# Designing an antibody Fv against 5-carboxymethyl-2-hydroxymuconate Delta-isomerase

The target is 5-carboxymethyl-2-hydroxymuconate Delta-isomerase from Rickettsiales.

Target sequence: MPHAVIEYTTNVNYPTEFAKITQIVHNVMIQSKLFSVKDIKTRSHKIDDFLLGEKGRQGSFVHVTIYLLEGRTILQKQTLSETLLEALQAPLINVDQLTINIQEIVKDTYRKHVRS

Starting binder, with VH and VL each numbered sequentially: VH: QVQLVQSGAEVKKPGSSVKVSCKASGGTFDSSNGGWVRQAPGQGLEWVGSVQPYLDTANYARKFQGRVTITADKSSNIAYMELTSLRFEDTAVYYCARAGEIELDEDLQGLIGGLAVWGQGTTVTVSS VL: QSALTQPPSASGSPGQSVTISCTGTYNDGRYMDAISWYQQHAGKVPKLMIFEATKRLSGVPDRFSGSKSGNTASLTVSGLQAEDEADYYCSSIRGFFKYVVFGGGTKLTVL

Folding the sequences together gives this model.
């Protein structure tokens, strides 16, 4: 752990290639010092079938979910989500809604194998 | 038991520049876990700023904006603070400081929410 | 300019309790969770005492305690001793050290 998962709508002319957005999220995860860098897994998913409120398909959004192990303080998680939101404002200027969620994972049920 | 060791005292003329170094030993330092603080004689602590090396950004307190540059060299474990266009009121002790790191196990890391490790301070005197 | 307001001075006699306040400039209690407290003796480097509003750094005597309510954080020194005479600063640390502010400091005198 952790996993950063980005979902984005395809109806936006993004001012930079979306791979750069993925890299920004990855770099914020590194900057936070909350994780071993080797364990950070960051990915994005293009969303073709979406609706945003009454705007429907004319609305756009980007949603970031951070999955992390339990044991961090509310302050650490708040700081991470606020920092992600701030870092993504300018590169996602054309997106109607940008949202960040921090999701805790129960340690006792999580398993990891690292190929040697 | 990270230690921060700063460069020696400096005497500068108004209008000149100063560059203070901060080297970590017994651990690592990058500005993502700390930054720079100054204290003028008889005055309080002031935040100068920090750099976010993984984001290629820096953030400086408003009163230093345009006159300060903070950098960190990850390969040498040295950070620098450069202050230009020196004024008499820039006479102060300049500290580098960082958070302590916590590793509860291999999967749970973090920083304490305070500046636990301080350099010894670098006295900068601006006089004509 | 500081966004955190501290009284410029405080005093007490040995054995008494003294409380030093640190008040934010707007009514958002979340920022008070990020308060740290520093002790500085004359001519010395600041020493972290309390972090994340209420957590005592290892090695700090338990007569030092931190609390928060609304937009105010407080440092309480109980059982006041002569060695507690020092300057005390609060600080707010946000954004992984991107945004840091110090209070103006409080000179604690032990009578």
């Amino acid at each position: 752990m952790p996993h950063a998962v980005i979902e984005y709508t395809t109806n936006v002319n993004y001012p930079t290639e979306f791979a750069k957005i993925t890299q920004i999220v990855h770099n914020v995860m590194i900057q936070s010092k909350l994780f071993s860098v080797k364990d950070i897994k960051t990915r994005s998913h293009k969303i073709d079938d979406f609706l945003l409120g009454e705007k429907g398909r004319q609305g756009s959004f980007v949603h970031v979910t951070i999955y992390l192990l339990e044991g961090r303080t509310i302050l650490q998680k708040q700081t991470l989500s606020e920092t992600l939101l701030e870092a993504l404002q300018a590169p996602l200027i054309n997106v109607d809604q940008l949202t960040i969620n921090i999701q805790e994972i129960v340690k006792d049920t999580y398993r990891k194998h690292v190929r040697s | 038991q990270v230690q921060l060791v700063q460069s020696g005292a400096e005497v500068k003329k108004p209008g000149s520049s100063v560059k203070v170094s901060c080297k970590a030993s017994g651990g690592t330092f990058d500005s993502s876990n700390g930054g720079w603080v100054r204290q003028a004689p008889g005055q309080g602590l002031e935040w100068v700023g920090s750099v976010q090396p993984y984001l290629d950004t820096a953030n400086y307190a408003r009163k230093f904006q345009g006159r300060v540059t903070i950098t960190a060299d990850k390969s040498s474990n040295i950070a620098y603070m450069e202050l230009t266009s020196l004024r008499f009121e820039d006479t102060a002790v300049y500290y580098c400081a960082r958070a302590g790191e916590i590793e509860l196990d291999e999967d749970l890391q973090g920083l304490i929410g305070g500046l636990a490790v301080w350099g010894q301070g670098t006295t900068v005197t601006v006089s004509s | 300019q500081s966004a955190l307001t501290q009284p410029p001075s405080a005093s007490g006699s040995p054995g008494q309790s003294v409380t030093i306040s640190c008040t934010g400039t707007y009514n958002d209690g979340r920022y008070m969770d990020a308060i740290s407290w520093y002790q500085q003796h004359a001519g010395k480097v600041p020493k972290l005492m309390i972090f994340e509003a209420t957590k005592r750094l290892s090695g700090v005597p338990d007569r030092f305690s931190g609390s928060k309510s609304g937009n105010t954080a407080s440092l309480t020194v109980s059982g006041l001793q002569a060695e507690d005479e020092a300057d005390y600063y609060c600080s707010s640390i946000r954004g992984f050290f991107k945004y840091v502010v110090f209070g103006g400091g409080t000179k604690l005198t032990v009578l």

All structures and outcomes here come from computation, and none has been measured in an experiment.

## Mutant 1

What is VH P53V + L55V + D105E likely to do to binding?

Result: Likely diminish it, so the starting sequence remains the working design. In CDR-H2, VH P53 grazes target Q31 and VH L55 rests against target N27 and V28. In CDR-H3, VH D105 forms a salt bridge with target K107. The mutant cannot be placed reliably on the target. Altered side-chain lengths may spoil these contacts, but no single change can be blamed.

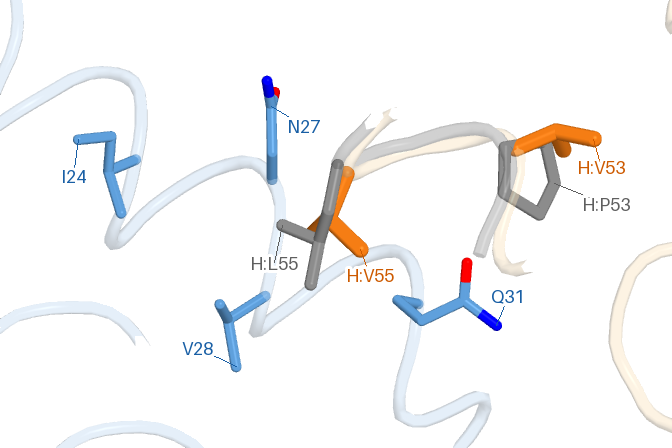
VH L55V and P53V near target N27, V28 and Q31, with old side chains gray, new ones orange and target residues blue. Throughout, dashed lines are the polar contacts of just the one model drawn; the text counts only contacts that most of the models share.

## Mutant 2

Does VL D33Y + G95K + Y99R render the binder less effective at binding the target?

Result: Yes, it is predicted to be far less effective, and the changes are dropped. VL Y99 in CDR-L3 lies against target E86 and hydrogen-bonds to it. VL D33 only brushes target L75, as VL G95 does target T79 and T83. Lost tyrosine contacts or added bulk could be responsible, but the mutant gives no dependable structure to check.

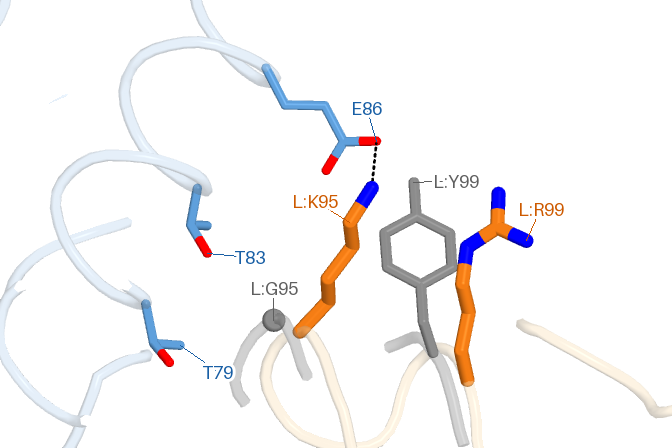
VL G95K and Y99R beside target T79, T83 and E86.

## Mutant 3

Is VH G110D affinity-enhancing, affinity-reducing or affinity-neutral?

Result: Affinity-reducing in the prediction, so glycine stays. This CDR-H3 glycine lightly touches target K33, L34 and Q76. Aspartate adds a hydrogen bond to target Q76, but VH L108 loses contact with target G71. The loop may depend on glycine's small size or backbone freedom.

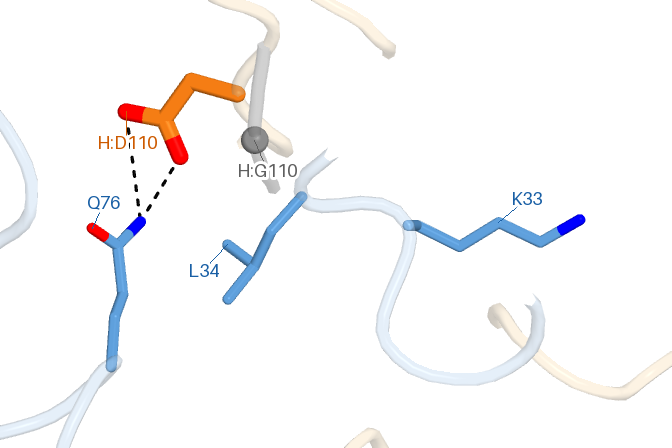
VH G110D with target K33, L34 and Q76.

## Mutant 4

If VH S32N + VH L108I + VL G95D were adopted, would it be worth keeping for binding purposes?

Result: No, predicted binding declines sharply. VH L108 in CDR-H3 leans on target loop residues G71 and R72, while VH S32 and VL G95 make only glancing contacts. No trustworthy arrangement emerges for the mutant, so the cause is unresolved.

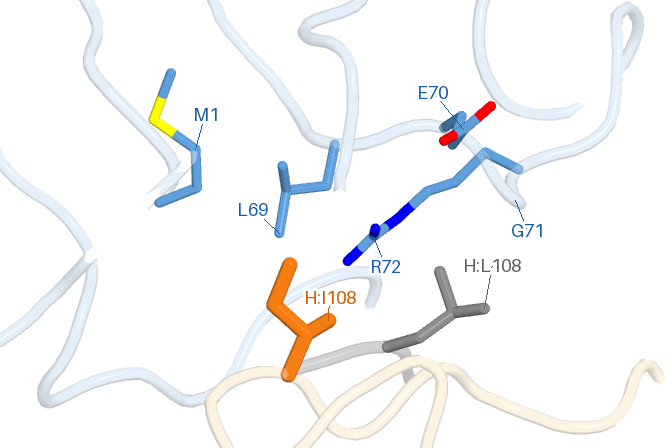
VH L108I beside target L69, E70, G71 and R72.

## Mutant 5

Does binding survive VL F96S intact?

Result: No, it is predicted to weaken greatly, and phenylalanine stays. VL F96 in CDR-L3 nestles among target helix residues S32, T79, L80 and T83. With serine, the binder has no well-defined position on the target, suggesting that the wholly nonpolar ring serves as an anchor.

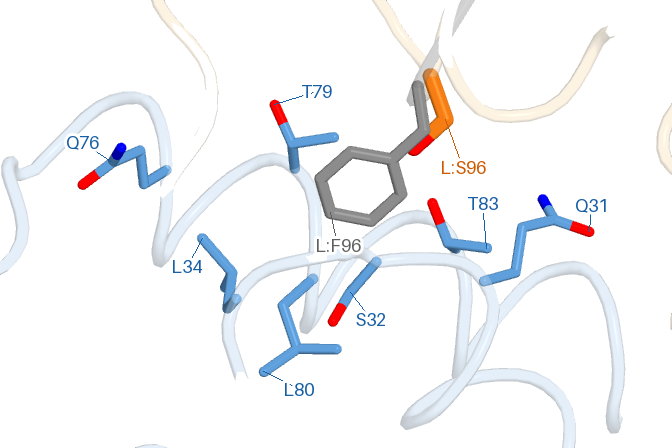
VL F96S among target S32, L34, T79, L80 and T83.

## Mutant 6

True or false: would VH I102Y cost the binder some of its binding?

Result: False; it is predicted to gain binding, and the change enters the working design. This CDR-H3 isoleucine has no lasting target contact, whereas tyrosine hydrogen-bonds to target Q76. VH D107 also gains a backbone hydrogen bond with target R72, and VH Q109 settles against target F35. The benefit may come from both longer reach and a better-seated loop.

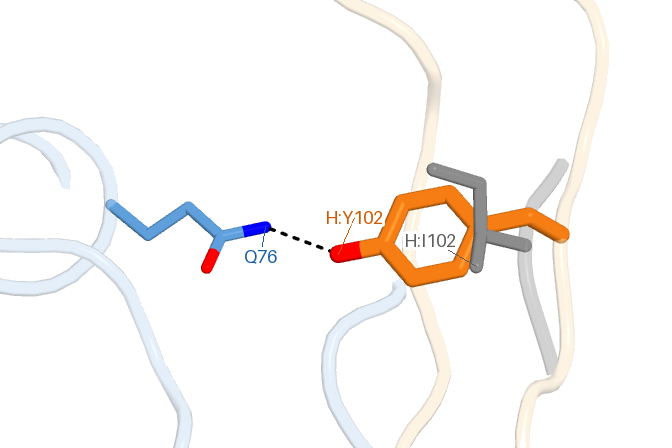
VH I102Y next to target Q76.

## Mutant 7

What is VH L108Q + Q109P + G113L likely to do to binding?

Result: Likely enhance it, and all three CDR-H3 changes are carried forward. VH Q108 trades leucine's packing against target G71 and R72 for contact with target L69 and a hydrogen bond to R72. VH P109 stays against target F35 but gives up hydrogen bonding to target S36. VH L113 reaches target L75 and Q76, where glycine has no persistent contact.

Elsewhere, VH L104 meets target G71 and VH S32 hydrogen-bonds to target Q31. VH D107 no longer sits near the like-charged target D39, though VH Y102 loses its bond to target Q76. Added nonpolar contact and reduced repulsion plausibly help, but the credit belongs to the set.

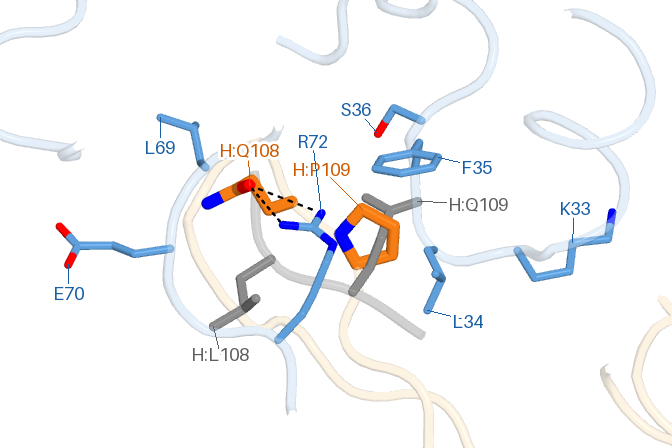
VH Q109P and L108Q with target F35, S36, L69 and R72.

## Mutant 8

Does VH Q52N + Y54F + D107E make the binder less effective?

Result: Yes, much less effective by computation, so the working design stands. VH N52 scarcely reaches target Q31, which glutamine packs against. VH F54 still contacts target I30 but lacks the backbone hydrogen bonds with target N27 and Q31. VH E107 keeps the salt bridge to target K112 while losing the backbone bond with target S36. The bridge from VH D30 to target K33 also disappears, suggesting a wider shift in fit.

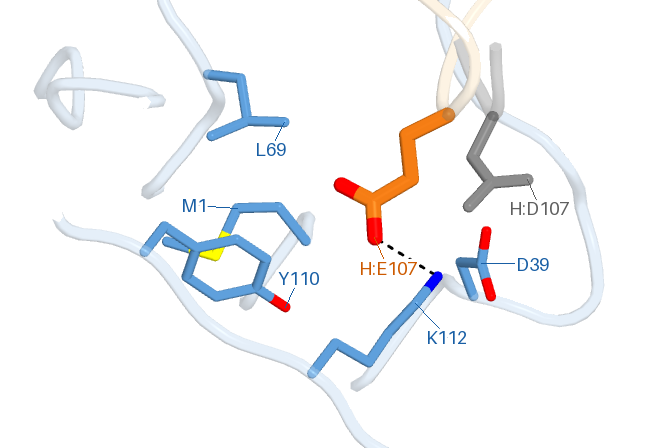
VH D107E near target D39, L69 and K112.

## Mutant 9

Which describes VH L104Q: affinity-enhancing, affinity-reducing or affinity-neutral?

Result: Affinity-reducing, as modelled, and leucine is kept. This CDR-H3 leucine covers target G71 and R72. Glutamine replaces that packing with a hydrogen bond to the backbone of target G71, and VH D107 again approaches target D39. The polar bond appears to be a poor exchange for nonpolar contact.

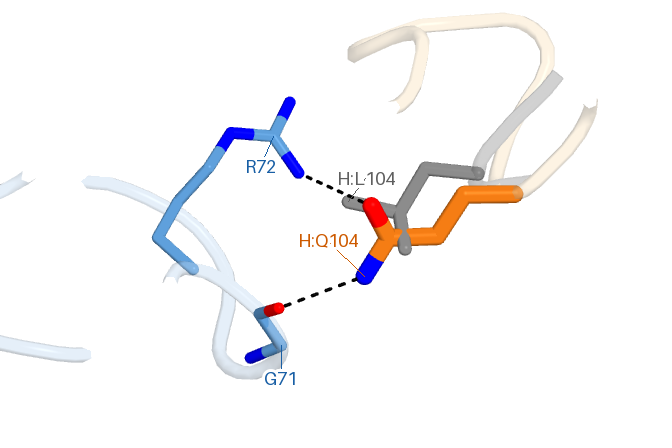
VH L104Q beside target G71 and R72.

## Mutant 10

If VL F96Y were adopted, would it be worth keeping?

Result: No, computed binding falls steeply. Tyrosine hydrogen-bonds to the backbone of target L80, but loses phenylalanine's packing against target L34 and L80. VH L111 also parts from target L34. Accommodating the hydroxyl probably displaces the ring from its hydrophobic seat.

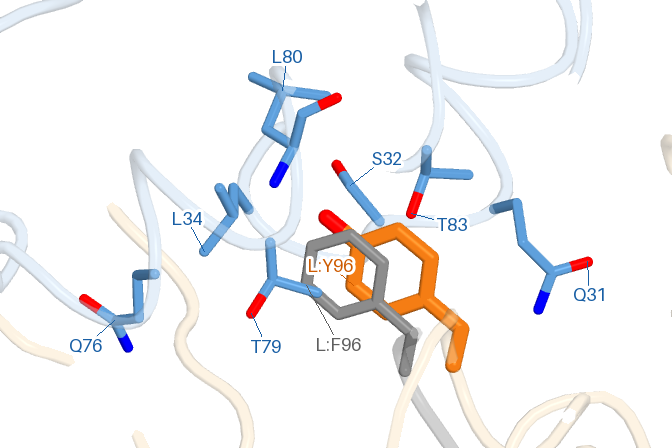
VL F96Y among target Q31, S32, L34, T79, L80 and T83.

## Mutant 11

Does binding come through VH D107S + VL E52H + VL F96T intact?

Result: No, it is expected to weaken severely, and none of the changes is kept. VH D107 pairs with target K112, VL E52 in CDR-L2 hydrogen-bonds to target T73, and VL F96 sits against target L34 and L80. The mutant has no reliable bound structure. Losing the ring may be enough, given VL F96S, but the effects are not separated here.

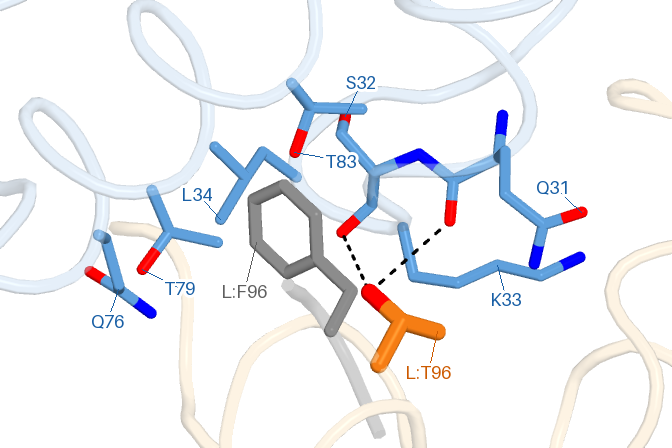
VL F96T near target S32, L34, T79 and T83.

## Mutant 12

True or false: would VH S32H + N33Q + P53Y cost the binder some of its binding?

Result: False; predicted binding is about the same, and the working design is unchanged. In CDR-H1, VH H32 bonds to target Q31 through a backbone interaction, replacing serine's hydrogen bond. VH Q33 stays against target K33 and bonds to the backbone of target Q31 and S32. VH Y53 adds a backbone bond with target Q31, while VL Y99 loses packing against target E86. Extra hydrogen bonds evidently need not bring a net benefit.

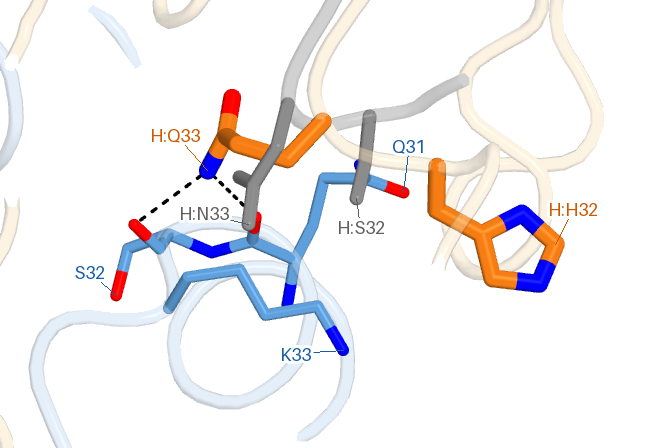
VH N33Q and S32H with target Q31, S32 and K33.

## Mutant 13

What is VH P53Y + L104E + Q108Y likely to do to binding?

Result: Likely diminish it greatly, so the set is discarded. VH E104 loses leucine's contact with target G71 and R72. VH Y108 lies against target L69 and R72 without glutamine's hydrogen bond, and VH Y53, like proline, only skims target Q31. The CDR-H3 changes seem the likelier causes, though this mutant cannot separate them.

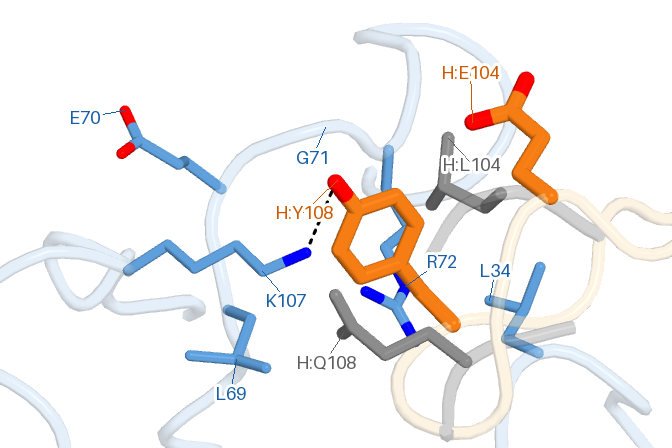
VH Q108Y and L104E near target L69, G71 and R72.

## Mutant 14

Does VH L104E alone render the binder less effective?

Result: Yes, far less effective in the model, so leucine stays. Glutamate gives up the packing against target G71 and R72 and finds no stable partner, despite the arginine's opposite charge. VH D107 also loses its backbone bond with target S36 and nears target D39. Together with VH L104Q, this suggests that the site prefers a nonpolar side chain and tolerates a negative charge especially poorly.

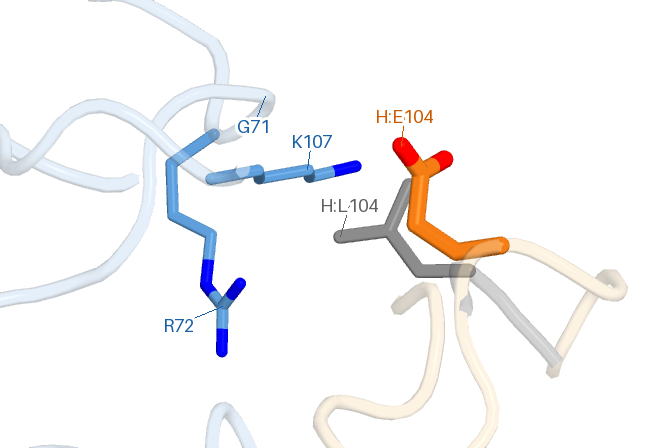
VH L104E with target G71, R72 and K107.

## Mutant 15

Is VL F96D affinity-enhancing, affinity-reducing or affinity-neutral?

Result: Strongly affinity-reducing by prediction, and it is not adopted. Phenylalanine fits against target S32, L34, T79 and L80, whereas aspartate only grazes the site, and VH L111 loses contact with target L34. A short, charged group probably cannot fill this hydrophobic space or repay the cost of shedding water.

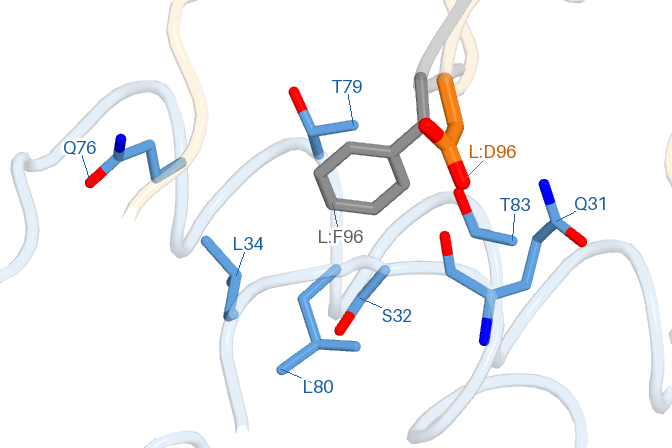
VL F96D among target S32, L34, T79, L80 and T83.

## Mutant 16

If VH Y54W + VL I93S + VL G95N were adopted, would it be worth keeping for binding purposes?

Result: Yes, predicted binding improves, and all three changes join the working design. VH W54 preserves tyrosine's backbone hydrogen bonds and its packing against target I30 and Q31, and extends that packing to target N27. VL N95 hydrogen-bonds to target E86, where glycine only brushes target T79 and T83. Neither residue at VL 93 holds a target contact. The larger ring and new bond may outweigh packing lost by VH D30 and L55, but no change is tested alone.

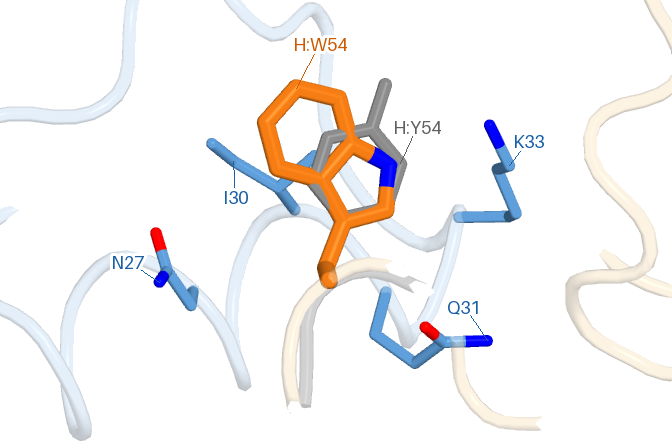
VH Y54W beside target N27, I30, Q31 and K33.

## Mutant 17

Does binding survive VL G29D intact?

Result: Yes, predicted binding is essentially unchanged, and the change is not carried forward. Neither glycine nor aspartate at this CDR-L1 position engages the target consistently, which probably explains the tolerance.

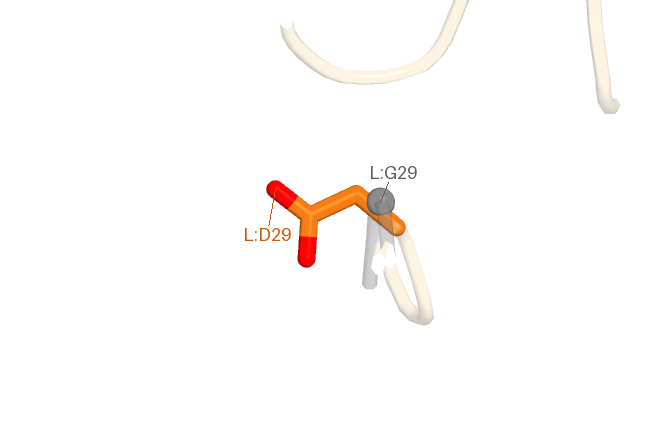
VL G29D, with no target residue near enough to be drawn.

## Which design comes out best?

Mutant 16 does, with predicted binding far better than at the start. It carries VH Y54W + I102Y + L108Q + Q109P + G113L and VL I93S + G95N, and its interface is modelled with confidence.

Final design: VH: QVQLVQSGAEVKKPGSSVKVSCKASGGTFDSSNGGWVRQAPGQGLEWVGSVQPWLDTANYARKFQGRVTITADKSSNIAYMELTSLRFEDTAVYYCARAGEYELDEDQPGLILGLAVWGQGTTVTVSS VL: QSALTQPPSASGSPGQSVTISCTGTYNDGRYMDAISWYQQHAGKVPKLMIFEATKRLSGVPDRFSGSKSGNTASLTVSGLQAEDEADYYCSSSRNFFKYVVFGGGTKLTVL

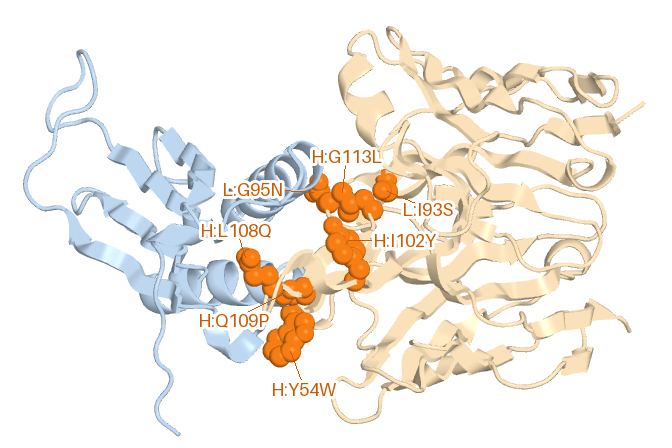
The final complex, with the target pale blue, the binder pale orange and side chains that differ from the start as orange spheres.

## What does this target want from a binder?

The predictions most clearly favor nonpolar side chains at two positions: phenylalanine at VL 96, against target L34, L80 and their neighbors, and leucine at VH 104, over target G71 and R72. Single changes also favor glycine over aspartate at VH 110 and tyrosine over isoleucine at VH 102, although the tyrosine's hydrogen bond is absent from the final model.

Changes made in groups support a large aromatic at VH 54 along target N27 to Q31, proline at VH 109 against target F35, and leucine at VH 113 against target L75. They also support neutral amides at VH 108 and VL 95, bonding to target R72 and E86 respectively.

Around these, the favored model keeps complementary charges: VH D30, D105 and D107 pair with target K33, K107 and K112, and VL K98 pairs with target E86. VL Y99 hydrogen-bonds to that same glutamate, and VL E52 to target T73.

The predictions argue against small, charged or hydroxyl-bearing residues at VL 96, even tyrosine, and against polar or acidic residues at VH 104. At both sites, a new hydrogen bond does not appear to make up for the packing it displaces.